Design review: an antibody Fv against 7,8-dihydroneopterin aldolase

The target is 7,8-dihydroneopterin aldolase, an enzyme of folate biosynthesis, from a Latescibacteria bacterium. Its site combines exposed tyrosines, a glutamate-rich helix and proline-rich loops.

Target sequence: MENSPPLGAFSLTGEPRTDIFGVMTGVLRISRLRFYGYHGILPEEREEGQPFEVDLELSWDMSGAVDSDRLEDTVDYRKVVERVRDAVTSPPVELLEHLAGRILGGLREAFPELTGIVVRARKPEPPIPGVMGGVEVELRWP

Starting Fv: VH: QVQLVQSGAEVKKPGASVKVSCKAFGYTFKRIRIHWVRQAPGQGLEWVGWIFVGGSYTNYAQKFQGRVTMTRDTSISTAYMELSRLRSDDTAVYYCARIAGYPNGRNIWGQGTMVTVSS VL: DIQMTQSPSSVSASVGDRVTIACRASESVKDWLNWYQQRPGKAPQLLIYAASNLHSGVPSRFSGSGSGTDFTLTINSLQPEDFATYYCQQGYYDPPTFGGGTKLEIK

Computed backbone of the complex, before any changes:
């Protein structure tokens, strides 16, 4: 098809249409967020704690931010990081799946513009004999 | 018994650095955090930061970010706190401590290290 | 960070008195609350852990109570050796935070 302006590039009032790009879904990746927490079922996990790591992949229509270059038109990843920190450093839970679900659910509530979320939560060095490479749970929405 | 033993008192000039050591005795120096807490003369307890000795993870109070470095040497069961660009208001007793997350009655404190910063 | 508010900041009492010290957290810390006694020139020493459990060797005249946001340290039948400053400390949230301290003076 030709690159000429599409039919209807102007309204009946003669003003340019400003929405000609449509939806532009992008992915923001935040990797290896590291916080200390007490999640787990083992006494050592609750008493001494351990480091946790979190990866995120967040999807949404980024066309507004791409066009405007304004912070209010994007998902502020500083606020995303704060929510992960709060989840990992707040009241301990027993299951890594539950921690990952708390993170995912919190991000859905706080950023309703998101259309996709991947959360990977991991214990890099759990106090479990024989576990050399850590333990990780990945949750996806949708 | 279980003990944390700290290095001796230090007198420093403004702008210098100080490195305080904290050696653990009778204690498994693996999967724990060592906290550093200071107390200025006549004042309360102020948290400086912690180091997780198992993997070099640290957390510093915002007030000290950029001026404090915490390290450890697991071969000699010793944690270190280094504070740079000292000011007179850094004059305090510096404690290392093991503080459990869920309380278990095994919190212990070093004897404290007096750091005096005088111009 | 979780704010820990102690009251009173100082108290003067006689031997044999009952003294009560309050500690309030800005958010629930459940029972993750320690009390320390600090004598002049010494490091803090654990007195009570998990809000109400006496540390080994602590006299039974000391007791702790509370959970959530409101905690109390009580000294029944105050003794001359109880002259010290007392601190509460929460460990539920990182970083741990301390109350401002209560200086107990014996008359």
């Amino acid at each position: 098809m030709e690159n000429s302006p599409p039919l209807g590039a102007f309204s009946l009032t003669g003003e340019p249409r400003t929405d000609i790009f449509g939806v532009m879904t992008g992915v923001l990746r935040i990797s290896r967020l590291r916080f200390y927490g007490y999640h787990g079922i083992l006494p050592e996990e609750r008493e001494e704690g351990q480091p946790f790591e979190v990866d995120l992949e967040l999807s949404w229509d980024m066309s507004g931010a791409v066009d405007s270059d304004r912070l209010e038109d994007t998902v502020d990843y500083r606020k995303v990081v704060e929510r992960v920190r709060d989840a990992v450093t707040s009241p301990p839970v027993e299951l890594l799946e539950h921690l990952a679900g708390r993170i995912l659910g919190g991000l859905r509530e706080a950023f309703p513009e998101l259309t996709g979320i991947v959360v990977r939560a991991r214990k890099p060095e759990p106090p479990i004999p024989g576990v050399m490479g850590g333990v990780e749970v990945e949750l996806r929405w949708p | 018994q279980v003990q944390l033993v700290q290095s001796g008192a230090e007198v420093k000039k403004p702008g210098a650095s100080v490195k305080v050591s904290c050696k653990a005795f009778g204690y498994t120096f693996k999967r724990i955090r060592i906290h550093w807490v200071r107390q200025a003369p006549g004042q309360g307890l102020e948290w400086v930061g912690w180091i997780f000795v198992g993997g070099s993870y640290t957390n510093y109070a915002q007030k000290f970010q950029g001026r404090v470095t915490m390290t450890r040497d697991t071969s000699i069961s010793t944690a270190y706190m280094e504070l740079s660009r000292l000011r007179s208001d850094d004059t305090a007793v510096y404690y290392c401590a093991r503080i459990a997350g869920y309380p278990n009655g095994r919190n212990i404190w070093g004897q404290g290290t007096m750091v005096t910063v005088s111009s | 960070d979780i704010q820990m508010t102690q009251s009173p900041s100082s108290v003067s009492a006689s031997v044999g008195d009952r003294v009560t010290i309050a500690c309030r957290a800005s958010e629930s810390v459940k029972d993750w609350l320690n009390w320390y006694q600090q004598r002049p020139g010494k490091a803090p020493q654990l007195l009570i852990y998990a809000a109400s459990n006496l540390h080994s060797g602590v006299p039974s005249r000391f007791s702790g109570s509370g959970s959530g946001t409101d905690f109390t340290l009580t000294i029944n039948s105050l003794q001359p050796e109880d002259f010290a400053t007392y601190y509460c400390q929460q460990g539920y949230y990182d970083p741990p935070t301390f109350g401002g301290g209560t200086k107990l003076e014996i008359k």

Every structure and binding outcome here is computed, and none has been measured. Numbering runs sequentially along each chain rather than by an antibody scheme. Binder residues are marked VH or VL, and residues with neither mark belong to the target.

In the starting model, VH Arg33, VH Trp50 and VH Phe52 gather around target Tyr36, and VH Tyr57 lies against Arg34 and Pro51. VH Arg31, VH Arg98 and VH Arg106 form salt bridges with Glu44, Glu48 and Glu47, respectively. VL Trp32, VL Tyr92 and VL Tyr93 cover the target loop at Pro91 and Pro92. Each mutant is made from the best design so far, the incumbent, and compared with it.

1. One would expect the VL W32H mutant to bind far more tightly than the starting design. In CDR-L1, the tryptophan rests on target Pro92, whereas the smaller, more polar histidine meets Thr89 and hydrogen-bonds to its backbone. The pose shifts, bringing VH Ile32 against Glu48, VH Phe52 against Gln50 and VH Tyr57 against Pro124, while VH gives up hydrogen bonds to Tyr38, Arg46 and Glu47. The gain may owe as much to this reseating as to the histidine's own bond. This mutant becomes the incumbent.

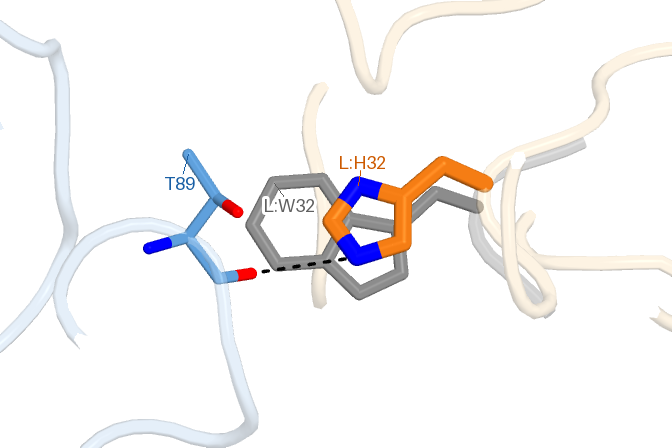
VL W32H beside target Thr89, with the old binder laid onto the new pose, the old side chain in gray, the new one in orange and the target in blue. The close-ups each come from a single predicted structure, whose polar contacts are dashed; the text goes by what most predictions agree on, which may be fewer bonds.

2. The short version for VH R33Y: likely much worse binding. The CDR-H1 arginine lies against target Tyr36, and the tyrosine mutant cannot be placed reliably. A flexible, positively charged side chain may suit this aromatic patch near the acidic helix better than a rigid ring, though no dependable structure confirms it. The edit is dropped.

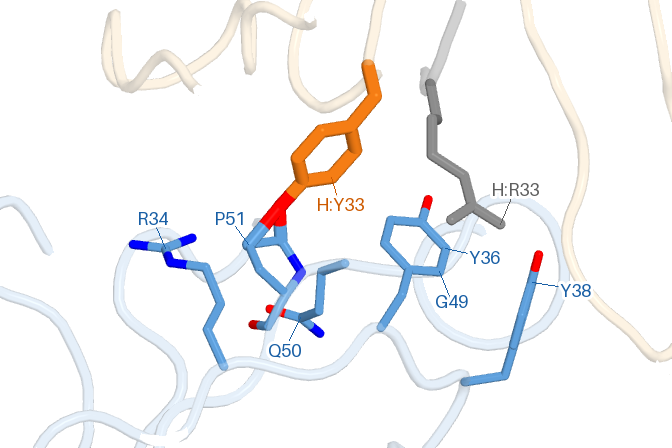
VH R33Y among target residues including Tyr36, Tyr38 and Pro51.

3. With VH Y57H, predicted binding comes out weaker than for the incumbent. The CDR-H2 tyrosine spans target Arg34, Pro51, Pro124 and Glu125, but histidine keeps only Pro51. Farther away, VH Pro103 leaves Pro92, VL Lys30 loses its salt bridge with Asp86, and VL His32 loses its bond to Thr89. The smaller ring probably cannot bridge the target's strands and the adjacent loop. The tyrosine stays.

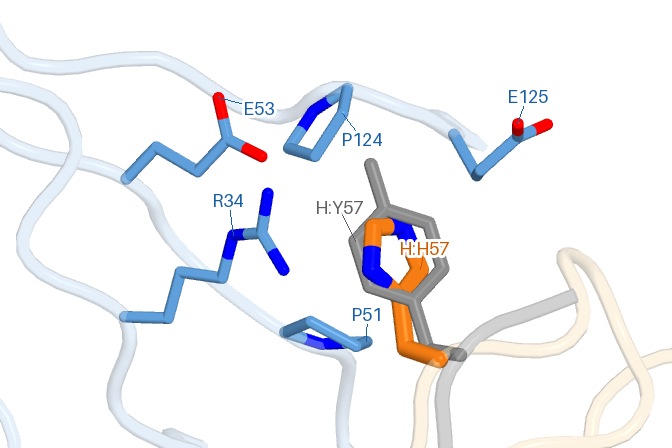
VH Y57H with target Arg34, Pro51, Glu53, Pro124 and Glu125.

4. The computed verdict on VL Y92N with VL Y93N is sharply reduced binding. In the incumbent's CDR-L3, VL Tyr92 touches and hydrogen-bonds to target Asp86, while VL Tyr93 leans on Arg85. The double mutant yields no trustworthy pose. Asparagines can form hydrogen bonds but may lack the reach and surface to engage this helix. The loss cannot be assigned to either edit alone, and neither is kept.

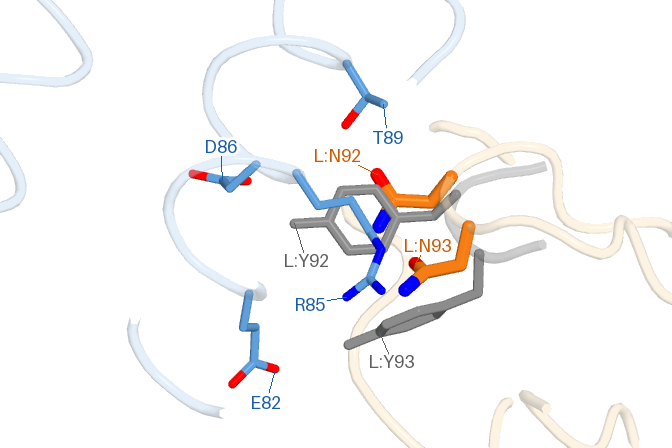
VL Y92N and VL Y93N laid onto the earlier design's pose, with target Glu82, Arg85, Asp86 and Thr89.

5. One would expect VL Y92K to bind far more weakly than the incumbent. Lysine looks like a natural partner for target Asp86, yet it gives up the tyrosine's contacts there and only grazes Thr89. The pose moves, VH Pro103 comes off Tyr38 and Pro92, and the salt bridge from VL Lys30 to Asp86 breaks. Positive charge alone apparently cannot replace the tyrosine's packing and hydrogen bond. The incumbent stands.

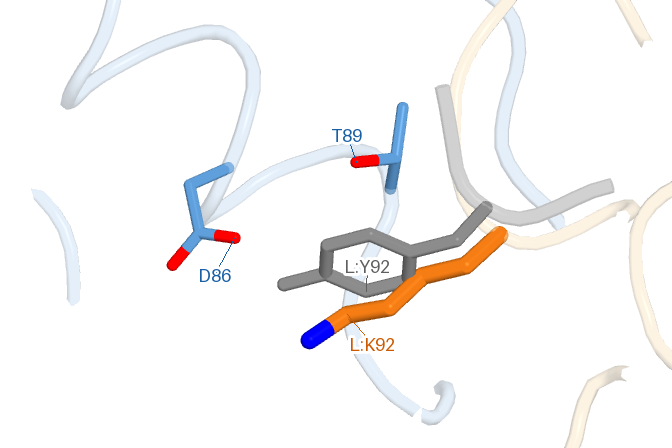
VL Y92K near target Asp86 and Thr89, with the old binder laid onto the new pose.

6. The short version for VH Y102D: likely a large loss of binding. This CDR-H3 tyrosine sits on target Ser90 and Pro91, and with aspartate the binding geometry is uncertain. Aromatic rings stack well on proline, so the lost surface is a plausible cause, perhaps compounded by bringing negative charge to an acidic site. The edit is discarded.

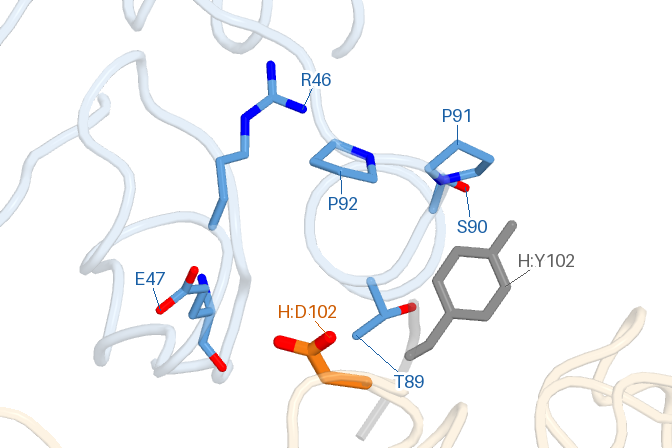
VH Y102D laid onto the earlier design's pose, with target residues including Glu47, Ser90, Pro91 and Pro92.

7. With VH R31G, modelled binding comes out much weaker. The CDR-H1 arginine ties two parts of the target together, pairing with Glu44 in the helix while bonding to the Glu125 backbone and resting on Pro127 in a loop. Glycine has no side chain for any of this and may also loosen the CDR, although the mutant's pose is too uncertain to inspect. The arginine is retained.

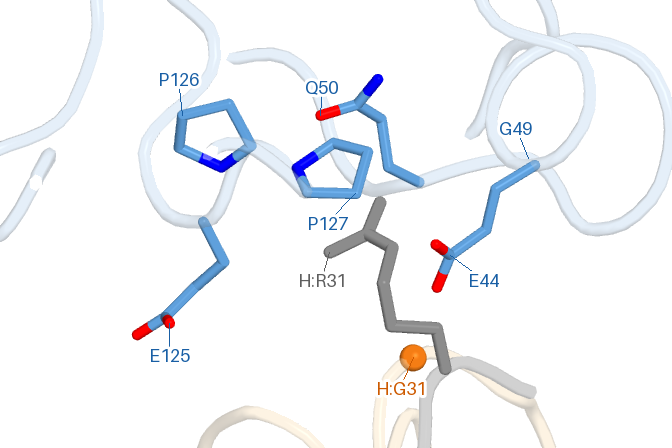
VH R31G with target residues including Glu44, Gln50, Glu125 and Pro127.

8. The predicted verdict on VH G101Y is reduced binding. Glycine at this CDR-H3 position only brushes target Tyr38, and the much larger tyrosine does no more. VH Arg33 regains its bond to Tyr38 and VL Tyr92 picks up Ser90 and Pro91, but VH Tyr102 leaves Pro91 and VH Pro103 leaves Tyr38 and Pro92. The added bulk seems to disturb its neighbours without finding a useful contact of its own. The glycine stays.

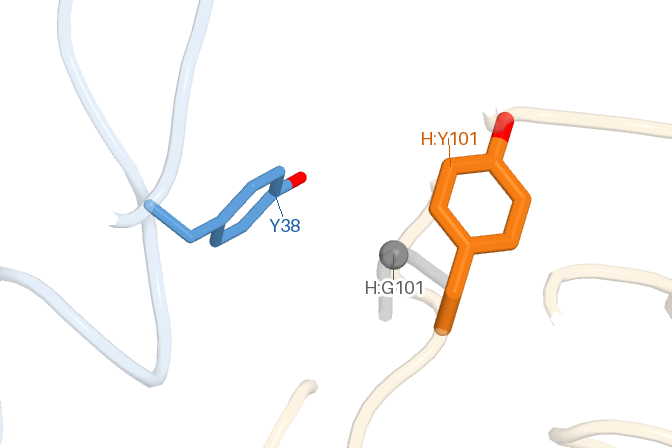
VH G101Y beside target Tyr38, with the old binder laid onto the new pose.

9. One would expect the mutant combining VH Y27H and VH Y57K to bind far more weakly. In the incumbent, VH Tyr27 in CDR-H1 hydrogen-bonds to target Glu48, and VH Tyr57 covers the patch around Pro51 and Pro124. No reliable pose emerges once both are replaced. Mutant 3 suggests that losing VH Tyr57 contributes, but the share of VH Y27H is unknown. Both edits are dropped.

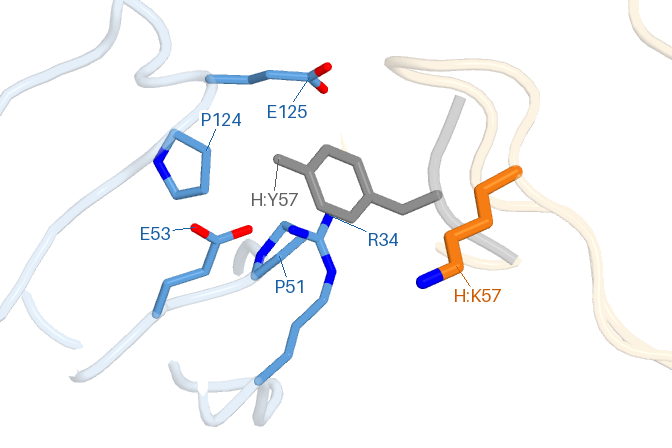
VH Y57K with target Arg34, Pro51, Glu53, Pro124 and Glu125.

10. The short version for VH G54P with VL P95T: likely better binding. In CDR-H2, proline settles against target Glu125, which glycine hardly reaches, and may also stiffen the loop. In CDR-L3, neither residue at VL 95 holds a steady contact, but the adjacent VL Asp94 gains a hydrogen bond to the Tyr36 backbone, perhaps through a freer main chain. VH Arg31 loses its salt bridge with Glu44. Either edit or both could be responsible for the gain, and both pass into the new incumbent.

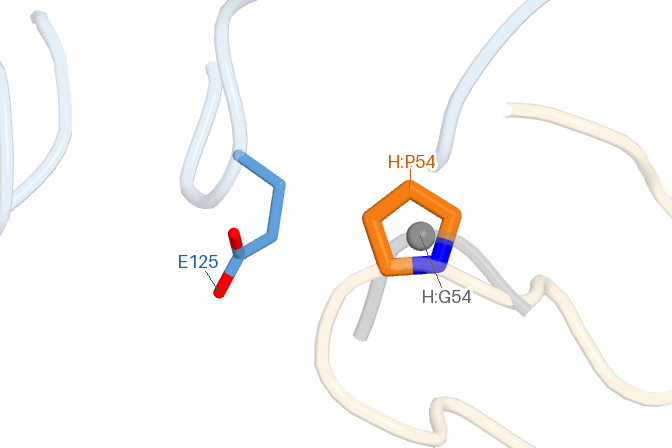
VH G54P beside target Glu125.

11. With VH P103Y and VL Y92S, predicted binding comes out weaker. The new CDR-H3 tyrosine keeps the proline's contact with target Pro92 and adds packing and a hydrogen bond at Arg46. The CDR-L3 serine loses the bond to Asp86 and scarcely reaches Thr89. Elsewhere, VH Tyr102 meets Tyr38, VL Tyr93 meets Thr89, and VL Glu27 pairs with Arg85. Shortening VL 92 may outweigh all these additions, though neither edit is tested alone. The incumbent is unchanged.

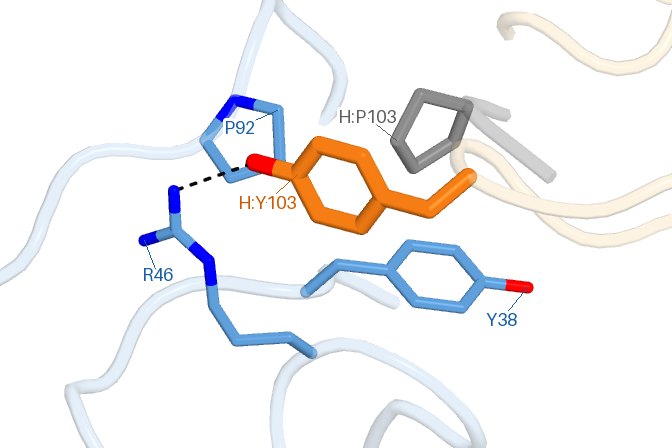
VH P103Y with target Tyr38, Arg46 and Pro92.

12. The computed verdict on VH R106K is essentially unchanged binding. Lysine preserves the salt bridge from CDR-H3 to target Glu47 and also lies against that residue. Either positive side chain appears adequate here, and the incumbent keeps its arginine.

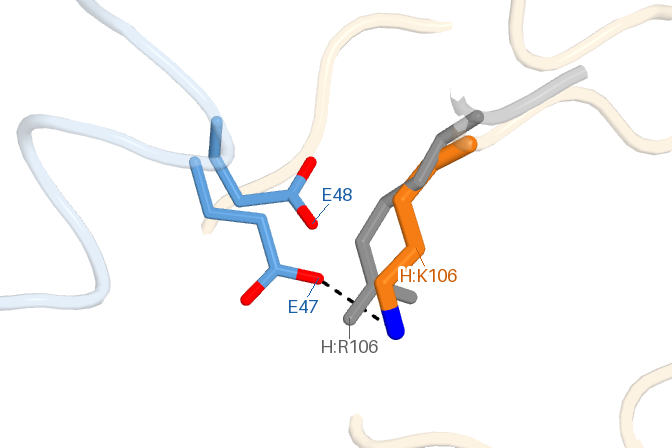
VH R106K with target Glu47 and Glu48.

13. One would expect VL D94M to bind more weakly than the incumbent. The CDR-L3 aspartate contacts target Phe35 and Tyr36 and hydrogen-bonds to the Tyr36 backbone. Methionine extends the packing to Arg34 but forfeits the bond, and VH Pro54 slips off Glu125. A polar anchor on this strand seems worth more than extra hydrophobic surface. The aspartate stays.

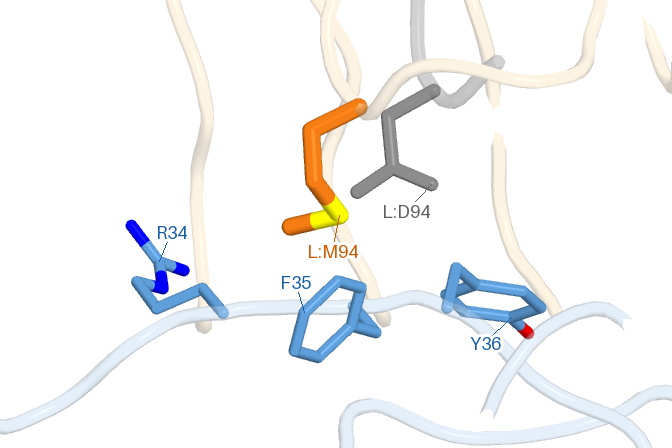
VL D94M with target Arg34, Phe35 and Tyr36.

14. The short version for VL Y92R: likely better binding. The CDR-L3 tyrosine bonds to target Asp86 and rests on Thr89. Arginine keeps that packing and hydrogen-bonds to the backbones of both residues, as well as to the Thr89 side chain. VL Tyr93 also meets Thr89, and the VH Gly101 backbone bonds to Tyr38, while VH Tyr27 loses its bond to Glu48. Since lysine fares poorly here, albeit in an earlier incumbent, the advantage probably lies in the guanidinium group's ability to donate several bonds at the helix end. This mutant becomes the incumbent.

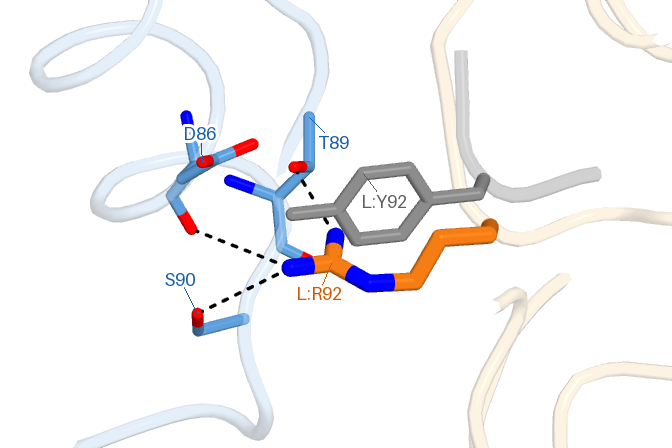
VL Y92R with target Asp86, Thr89 and Ser90.

15. With VH N104S, modelled binding comes out about equal to the incumbent's. The CDR-H3 asparagine hydrogen-bonds to the backbone of target Glu47, which the shorter serine only skims. That bond appears to add little, possibly because water can replace it. The edit is not carried forward.

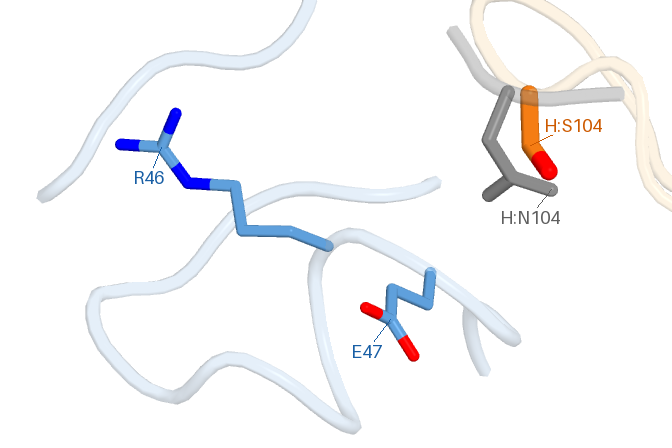
VH N104S with target Arg46 and Glu47.

16. The predicted verdict on VH P103Q is about the same binding. In this incumbent, the CDR-H3 proline makes only glancing contact with target Arg46, and glutamine is similarly loose against Arg46 and Pro92. The bond from VH Gly101 to Tyr38 disappears without evident cost. The position seems peripheral in this pose, and the proline remains.

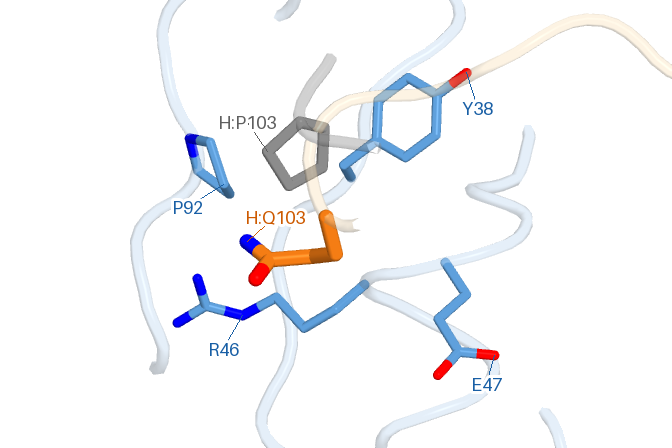
VH P103Q with target Tyr38, Arg46, Glu47 and Pro92.

17. One would expect VH I32L together with VH R33N to weaken binding. In CDR-H1, leucine is as marginal against target Glu48 as isoleucine, while asparagine keeps the arginine's contact with Tyr36 but loses its bond to Tyr38. The VH Gly55 backbone gains a bond to Glu125, but VH Pro54 leaves that residue, VH Gly101 loses its bond to Tyr38, and VL Arg92 no longer packs against Thr89. Mutant 2 makes the loss of arginine the likelier cause, though the leucine may contribute. Neither edit is kept.

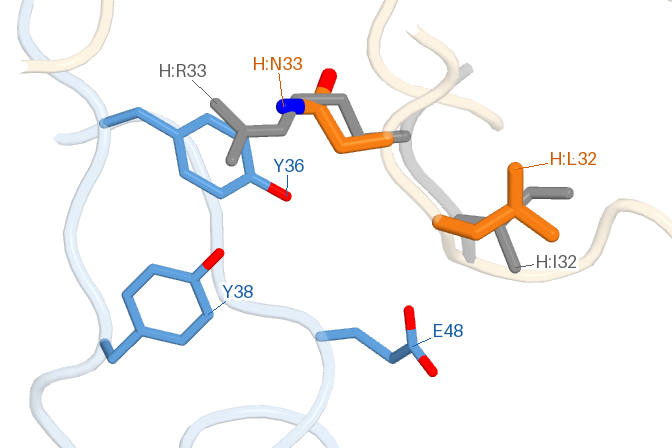
VH R33N and VH I32L with target Tyr36, Tyr38 and Glu48.

The best design overall is mutant 14, which carries VH G54P, VL W32H, VL Y92R and VL P95T. It is predicted to bind far better than the starting Fv, with moderate confidence in the modelled interface.

Final Fv: VH: QVQLVQSGAEVKKPGASVKVSCKAFGYTFKRIRIHWVRQAPGQGLEWVGWIFVPGSYTNYAQKFQGRVTMTRDTSISTAYMELSRLRSDDTAVYYCARIAGYPNGRNIWGQGTMVTVSS VL: DIQMTQSPSSVSASVGDRVTIACRASESVKDHLNWYQQRPGKAPQLLIYAASNLHSGVPSRFSGSGSGTDFTLTINSLQPEDFATYYCQQGRYDTPTFGGGTKLEIK

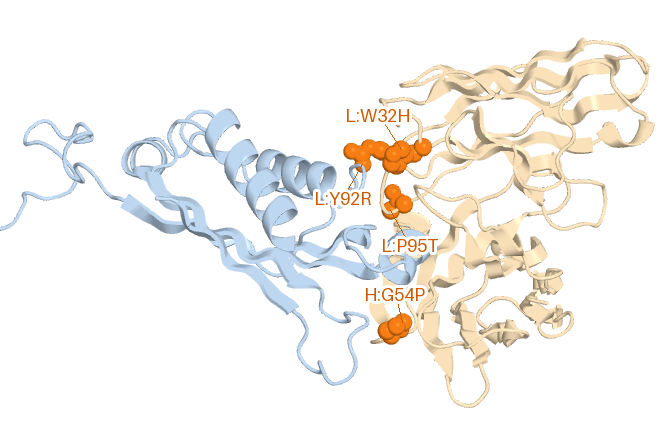
The whole final complex, with the target in pale blue, the binder in pale orange and the side chains that differ from the start as orange spheres.

On the VH side, the predictions favor aromatic rings on the target's Tyr36 and prolines, flanked by arginines. VH Trp50 and VH Phe52 cover Tyr36 and VH Arg98 pairs with Glu48, although no mutant tests them. The edits support keeping VH Tyr57 across Pro51 and Pro124, VH Tyr102 on the Pro91 loop, VH Arg33 at Tyr36 and Tyr38, and VH Arg31 between the acidic helix and the Glu125 loop.

On the VL side, they favor side chains that hydrogen-bond to the target's backbone: arginine at VL 92 for Asp86 and Thr89, and aspartate at VL 94 for Tyr36, with VL Tyr93 lying on the helix at Arg85. Histidine is preferred to tryptophan at VL 32, perhaps for its effect on the pose, since it is not among the final design's main contacts. VH Pro54 and VL Thr95 are supported only as a pair.

The predictions leave room for glutamine at VH 103, serine at VH 104 and lysine at VH 106. They disfavor trading the interface tyrosines for smaller polar residues, replacing the CDR-H1 arginines, adding bulk at VH 101, using lysine at VL 92, and exchanging the polar anchor at VL 94 for hydrophobic contact.